# Fitting a minibinder to a four-helix bundle copper-binding protein

A binder that lies along the side of a helical bundle has to cover exposed nonpolar side chains while accommodating the charged groups between them. Burying hydrocarbon is favorable, but taking water away from a charge is costly unless a partner replaces it. Our target, a four-helix bundle copper-binding protein from Bacillales, presents just such a mixed surface.

Target sequence: MIVRTSNHFNDACLKEEHVNMMLECIRLDRECVDICSFFAQAIGRGTPFISELAKVCVKICESGGNECKKHDHKQCQKCAEACLRCAEECRKLVA

The starting design is a 76-residue minibinder that meets this surface with two helices.

Starting sequence: NRERAEARFRIQARLERERDPEFQRILRRLMRRIAELEARGGSPDEKEAALDRAFDELDRLPPVEVTDADVERELQ

All structures here are computed, and every statement about binding is a prediction from a modelled interface, not a measurement. Each mutant is made from the running best and compared with it. Replacements are always in the binder, and target residues are identified as such.

## 1. E6D/R17L

On helix 1, E6 rests against target L93, and R17 forms a hydrogen bond to target S37. Mutant E6D/R17L is predicted to behave as a compromised binder, so the starting design stays.

The mutant cannot be placed reliably on the target. Aspartate has less reach than glutamate, and a leucine side chain cannot hydrogen-bond, so either replacement could be responsible.

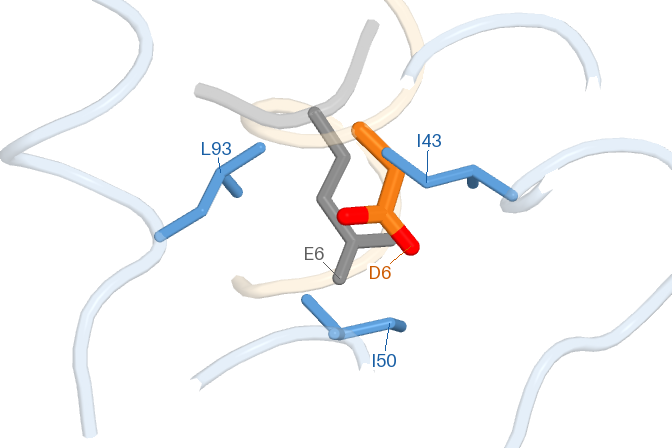
E6D near target I43, I50 and L93, with the old side chain in gray, the new one in orange and target residues in blue. The close-ups each come from a single predicted structure, whose polar contacts are dashed; the description keeps to bonds found in a majority of the models.

## 2. A13N/D20R

A13 on helix 1 grazes target C36 and A40, while D20 forms a salt bridge with target R30. The prediction marks A13N/D20R as probably a far worse binder, and it is dropped.

No dependable bound structure emerges. Arginine at 20 would turn an attraction into a repulsion, and asparagine at 13 may crowd a small space, but we cannot separate these possibilities.

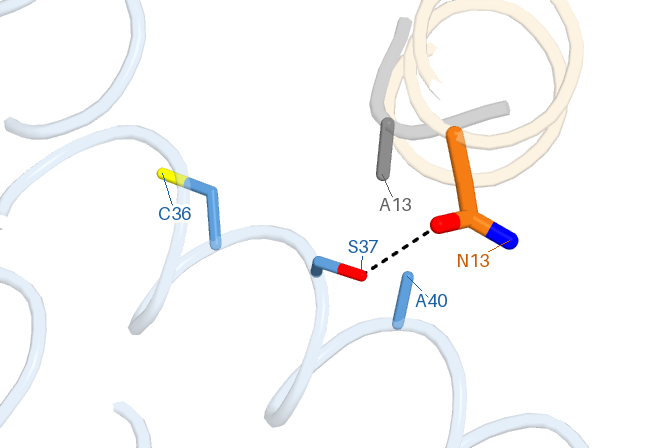
A13N beside target C36, S37 and A40.

## 3. Q24N

Q24 on helix 1 lies against target R30. Q24N is predicted to make binding stronger, and this mutant becomes the running best.

Asparagine keeps the amide but is one methylene shorter, and it only brushes target R30. It may leave that arginine more room, although the contacts do not really explain the gain.

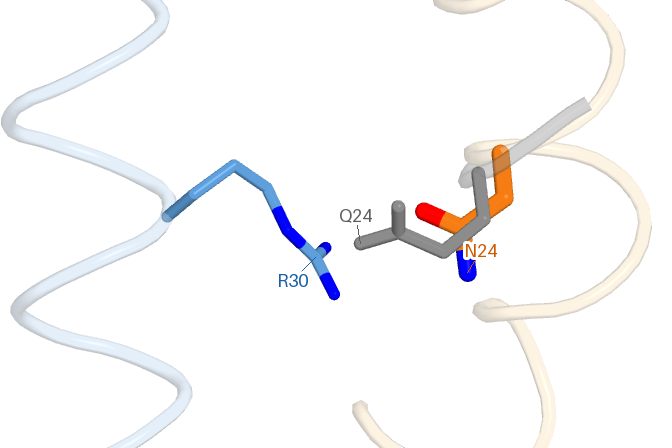
Q24N next to target R30.

## 4. R10E/K47L

R10 on helix 1 leans on target I43. K47 on helix 2 forms a salt bridge with target E16 and touches target V19. My read on the R10E/K47L prediction is probably a large loss in affinity, so neither replacement is kept.

The binding geometry is uncertain. Two positive charges disappear, one reversed and the other taken from an ion pair, and either change could be costly.

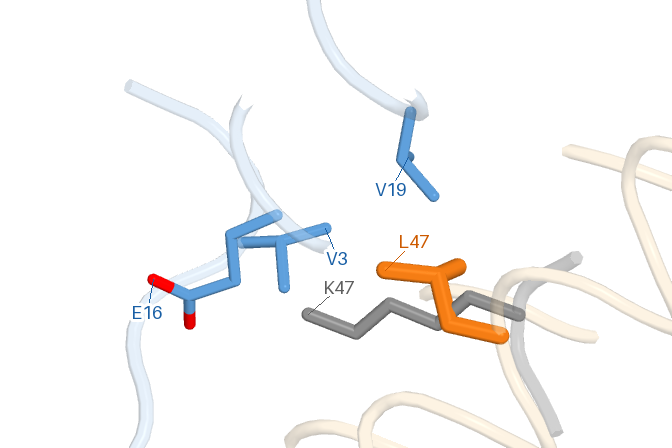
K47L with target V3, E16 and V19.

## 5. R2Q/F23Y

On helix 1, R2 donates a hydrogen bond to the backbone of target L93, and F23 lies against target R30. All told, R2Q/F23Y is expected to bind about as well as the running best, which stays in place.

Q2 makes only glancing contact with target I50 and L93, and binder F9 loses contact with target I43. Y23 still meets target R30 and adds a hydrogen bond to target D29. The gains and losses may cancel, or each may be small.

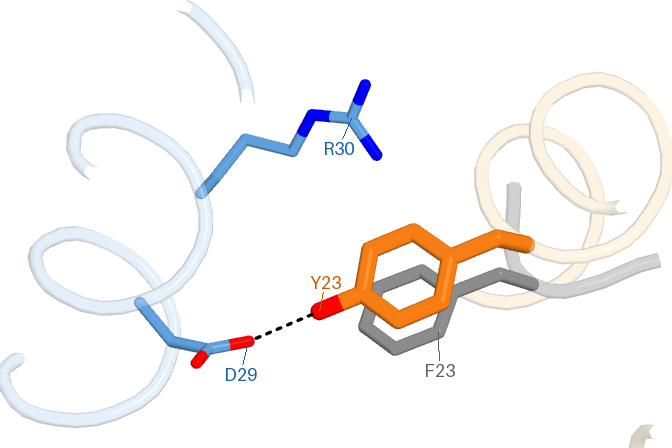
F23Y beside target D29 and R30.

## 6. E6A

In the running best, E6 on helix 1 contacts target I43 and L93. Predicted affinity for E6A stays about the same, and glutamate is retained.

Alanine scarcely reaches either residue, so those contacts seem dispensable. This hints that mutant 1 suffers from something other than lost reach, perhaps R17L or a poorly placed aspartate charge.

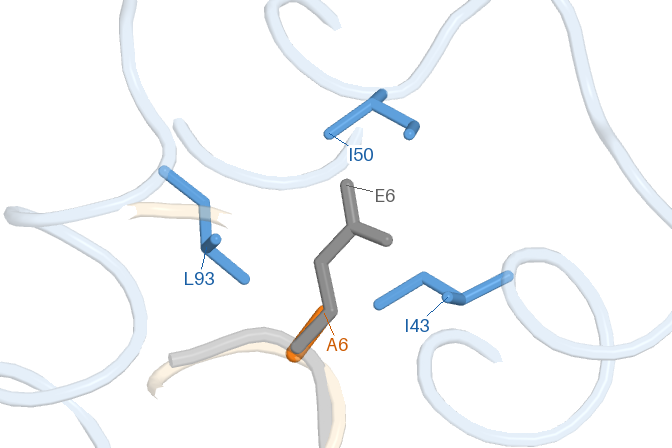
E6A near target I43, I50 and L93.

## 7. Q12N/D52E

Q12 on helix 1 lightly touches target R85, C86 and E89, while D52 on helix 2 has no consistent target partner. Mutant Q12N/D52E is predicted to behave much like the running best and is not carried forward.

N12 skims target R85 and C86, and E52 remains unengaged. Elsewhere, binder A5 meets target K92 and binder D59 pairs with target K74, while binder R10 leaves target I43. Contacts can evidently shift with little net effect.

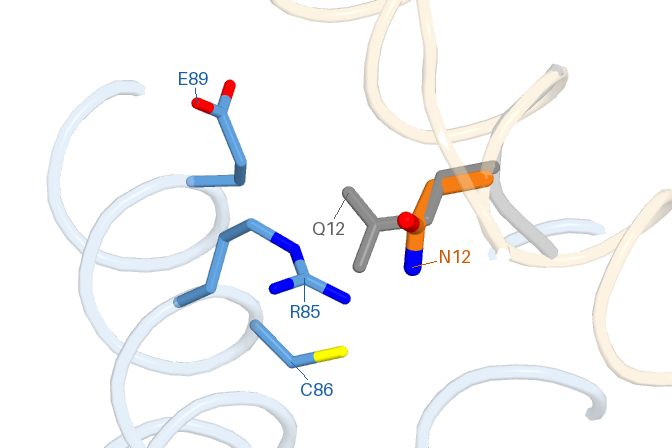
Q12N facing target R85, C86 and E89.

## 8. Q12R

Here Q12, loosely associated with target R85, C86 and E89, is replaced alone. The prediction marks Q12R as probably a neutral change, and the running best stands.

R12 lies against target R85, bringing two positive charges close together. The repulsion plausibly offsets the added packing.

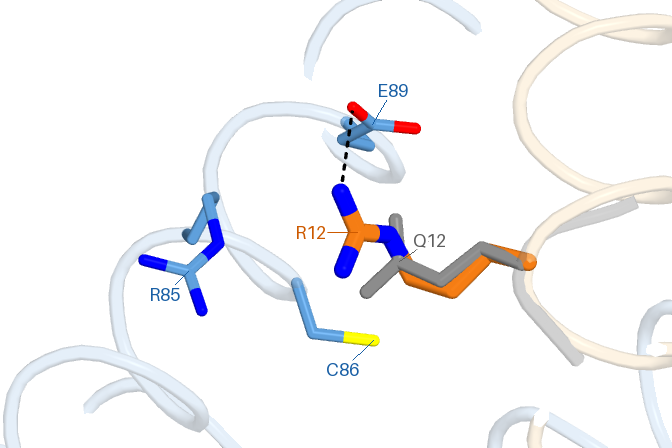
Q12R facing target R85, C86 and E89.

## 9. M31E

M31 on helix 1 just reaches target L23. M31E makes predicted binding essentially no different, so methionine stays.

E31 has no persistent contact with the target. Giving up a marginal nonpolar contact probably costs little.

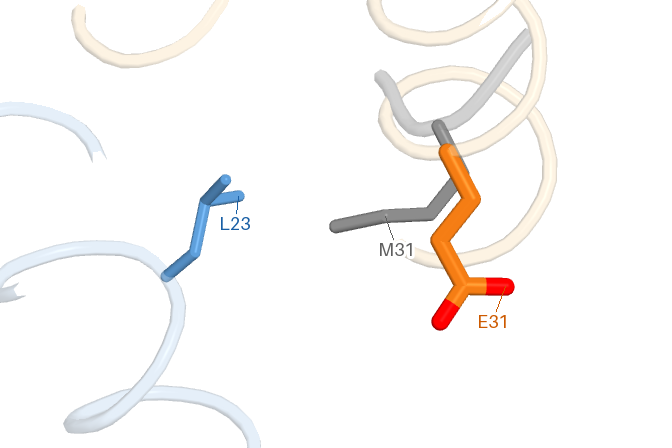
M31E near target L23.

## 10. L51I

L51 on helix 2 sits on a nonpolar patch formed by target V19, M22 and L23. I read the L51I prediction as probably no real difference, and leucine is retained.

Isoleucine covers the same residues. The patch appears to accept either branching pattern in a hydrocarbon side chain of this size.

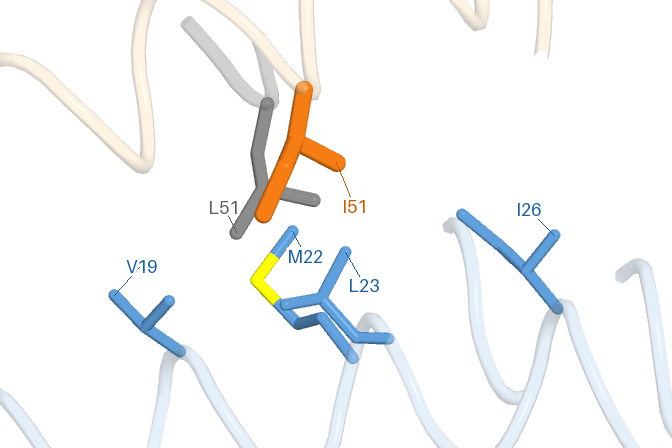
L51I with target V19, M22, L23 and I26.

## 11. R10E

R10, the helix 1 residue resting on target I43, is now replaced by itself. All told, R10E is predicted to bind the target far more weakly, and it is discarded.

There is no trustworthy pose to inspect. One inference is that a carboxylate is poorly accommodated beside this nonpolar part of the target. R10E alone could account for the loss in mutant 4, though that does not clear K47L.

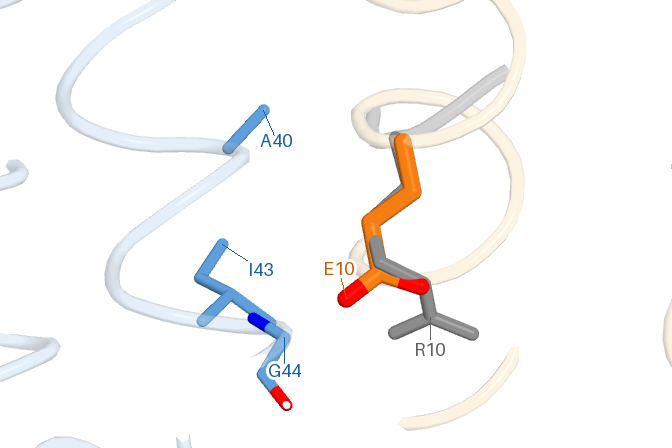
R10E beside target A40, I43 and G44.

## 12. K47V

K47 on helix 2 pairs with target E16 and lies against target V19. Predicted affinity for K47V goes down sharply, so lysine stays.

This mutant also lacks a reliable placement. Lysine offers a long hydrocarbon stem with a charged tip, which suits a nonpolar residue next to an acid. Valine probably suffers from having neither the reach nor the charge.

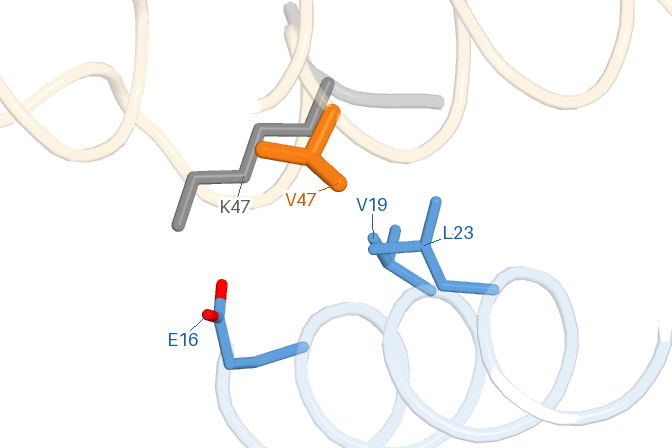
K47V laid onto the earlier design's pose, with target E16, V19 and L23.

## 13. R10Q/Q12R

On helix 1, R10 contacts target I43, and Q12 grazes target R85, C86 and E89. Mutant R10Q/Q12R is predicted to behave as an improved binder, and both replacements join Q24N in the running best.

Q10 fits against target A40 and I43 and hydrogen-bonds to the backbone of that alanine. R12 gains packing and a salt bridge with target E89, although it sits near the like charge of target R85.

Because Q12R alone is neutral, the gain seems to need R10Q, either by itself or in cooperation with R12. Position 10 evidently does not require a positive charge. Glutamine can donate a hydrogen bond to a backbone carbonyl and charged glutamate cannot, which may explain why such similar shapes fare so differently.

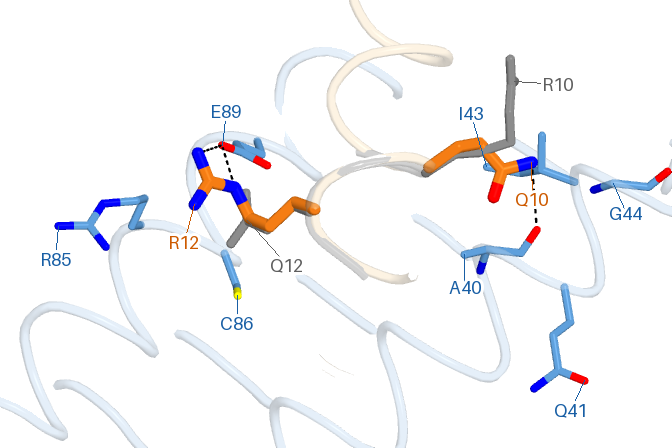
R10Q and Q12R with target A40, I43, R85, E89 and their neighbors.

## 14. D59H

D59 on helix 2 hydrogen-bonds to target Q75 and forms a salt bridge with target K78. The prediction marks D59H as probably a much worse binder, and aspartate is kept.

Histidine touches target K78 but makes neither polar interaction. Binder R12 also loses its packing and salt bridge with target E89. The likely lesson is that this basic patch favors a negative charge over mere contact.

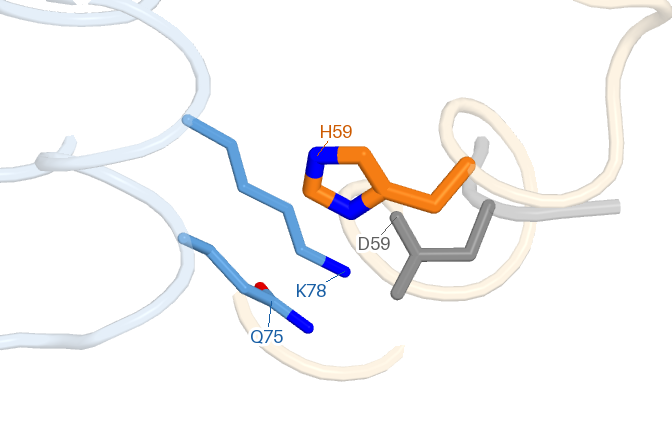
D59H beside target Q75 and K78.

## 15. M31E

M31 still brushes target L23, but the binder now carries R10Q/Q12R. In this setting M31E is predicted to make binding stronger, and it enters the running best.

As in mutant 9, E31 finds no steady target partner, so the contacts leave the gain unexplained. The same replacement can fare differently on a different background.

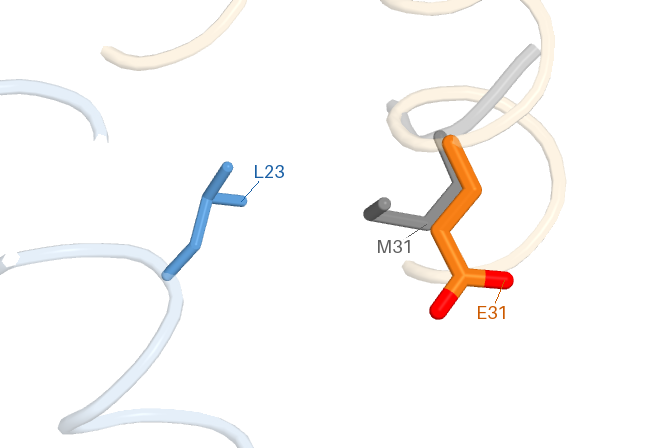
M31E shown with target L23.

## 16. A5L/A13S

On helix 1, A5 lightly touches target K92 and L93, and A13 just meets target A40. My read on the A5L/A13S prediction is probably a loss in affinity, so both alanines remain.

L5 settles against target K92, and S13 skims target C36, S37 and A40. Binder R2 gains contacts with target L93, as does binder K47 with target E16, so the contacts offer no clear cause. Both mutants with a larger, polar residue at 13 fare poorly, but neither isolates that position.

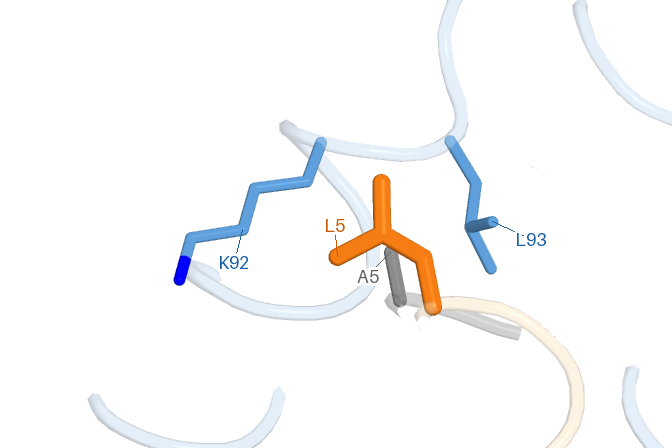
A5L next to target K92 and L93.

## 17. F9L/F23M

F9 on helix 1 nestles among target C36, F39, A40, I43, C90 and L93. Farther along, F23 covers target I26 and R30. All told, F9L/F23M is expected to bind the target about equally well, and both phenylalanines are retained.

L9 contacts target F39, E89 and C90, while M23 only grazes target R30. Binder R12 loses its hold on target E89, but binder R2 and A5 engage target L93, perhaps in compensation. Neither aromatic ring appears essential when nonpolar side chains take their places.

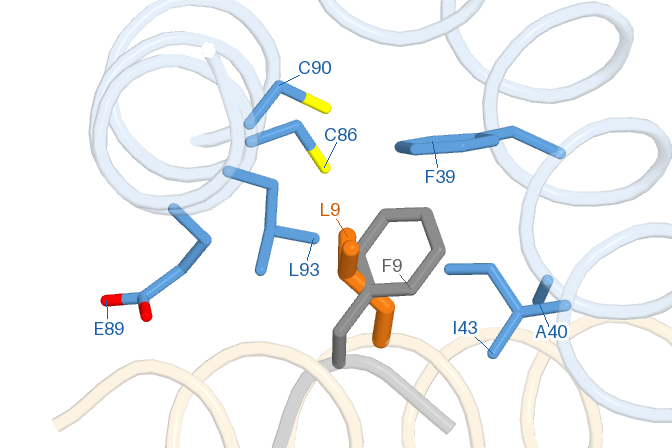
F9L among target F39, A40, I43, C86, E89, C90 and L93.

## 18. L51K/D59L

On helix 2, L51 rests on target M22, and D59 forms salt bridges with target K74 and K78. Predicted affinity for L51K/D59L goes down steeply, and the pair is rejected.

The bound arrangement is unresolved. The mutant would put a charge on a nonpolar patch and a hydrocarbon beside two lysines, and either mismatch could explain the loss.

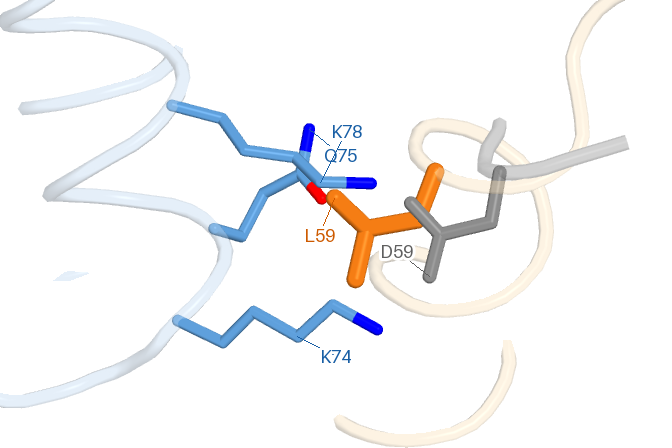
D59L laid onto the earlier design's pose, with target K74, Q75 and K78.

## 19. A54S/F55L

On helix 2, A54 has no regular target contact, while F55 lies against target M22, I26, H73 and Q75. Mutant A54S/F55L is predicted to behave as an improved binder and becomes the running best.

S54 remains unengaged, and L55 keeps contact with target M22 and Q75. Binder R2 gains packing and a backbone hydrogen bond at target L93. On the other hand, binder D20 approaches the like charge of target D34, and binder P44 leaves target K15. The smaller leucine may let the helices seat differently, but neither replacement can be credited alone.

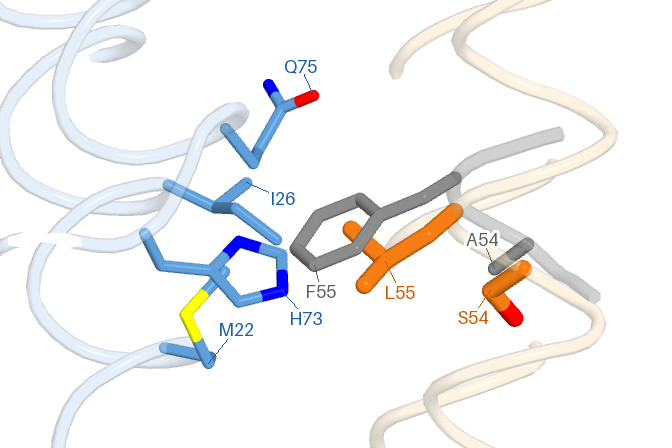
F55L and A54S with target M22, I26, H73 and Q75.

## The resulting design

The overall best is mutant 19, which carries R10Q/Q12R/Q24N/M31E/A54S/F55L.

Final sequence: NRERAEARFQIRARLERERDPEFNRILRRLERRIAELEARGGSPDEKEAALDRSLDELDRLPPVEVTDADVERELQ

It is predicted to bind far better than the starting design, and its interface is modelled with confidence. In this complex, binder E31 forms a salt bridge with target R27, a possible benefit of M31E that is not apparent in mutant 15.

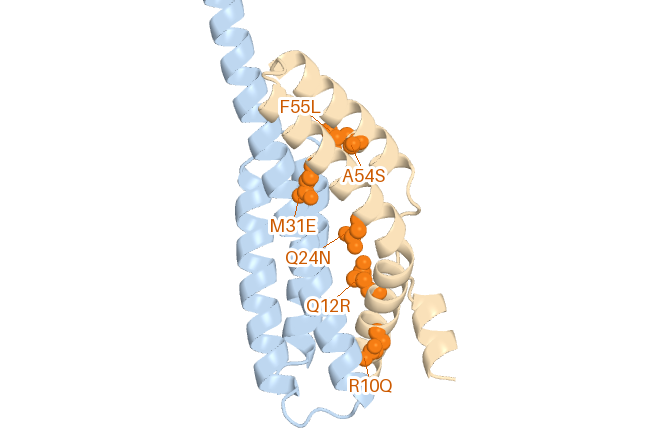
The final complex, with the target in pale blue, the binder in pale orange and side chains that differ from the start as orange spheres.

## What this target wants from a binder

The predictions favor nonpolar side chains on two patches. Binder position 9 covers the region around target F39 and C90, while positions 51 and 55 cover the region around target V19 and M22. Shape has some latitude: isoleucine is tolerated at 51, as is leucine at 9 and 55 within double mutants.

Around these patches, the predictions favor complementary charges. The strongest cases are lysine at 47, facing target E16, and aspartate at 59, facing target K74 and K78. Support is less direct for binder D20 with target R30, binder R12 with target E89, and binder E31 with target R27. Neutral amides are favored at 24, as asparagine, and at 10, where glutamine reaches the target backbone in the presence of binder R12.

The predictions argue against glutamate at 10, a short nonpolar residue at 47, and loss of the acid at 59. With less certainty, since the evidence comes from paired replacements, they also discourage positive charge at 20 or 51, larger polar residues at 13, and leucine at 17.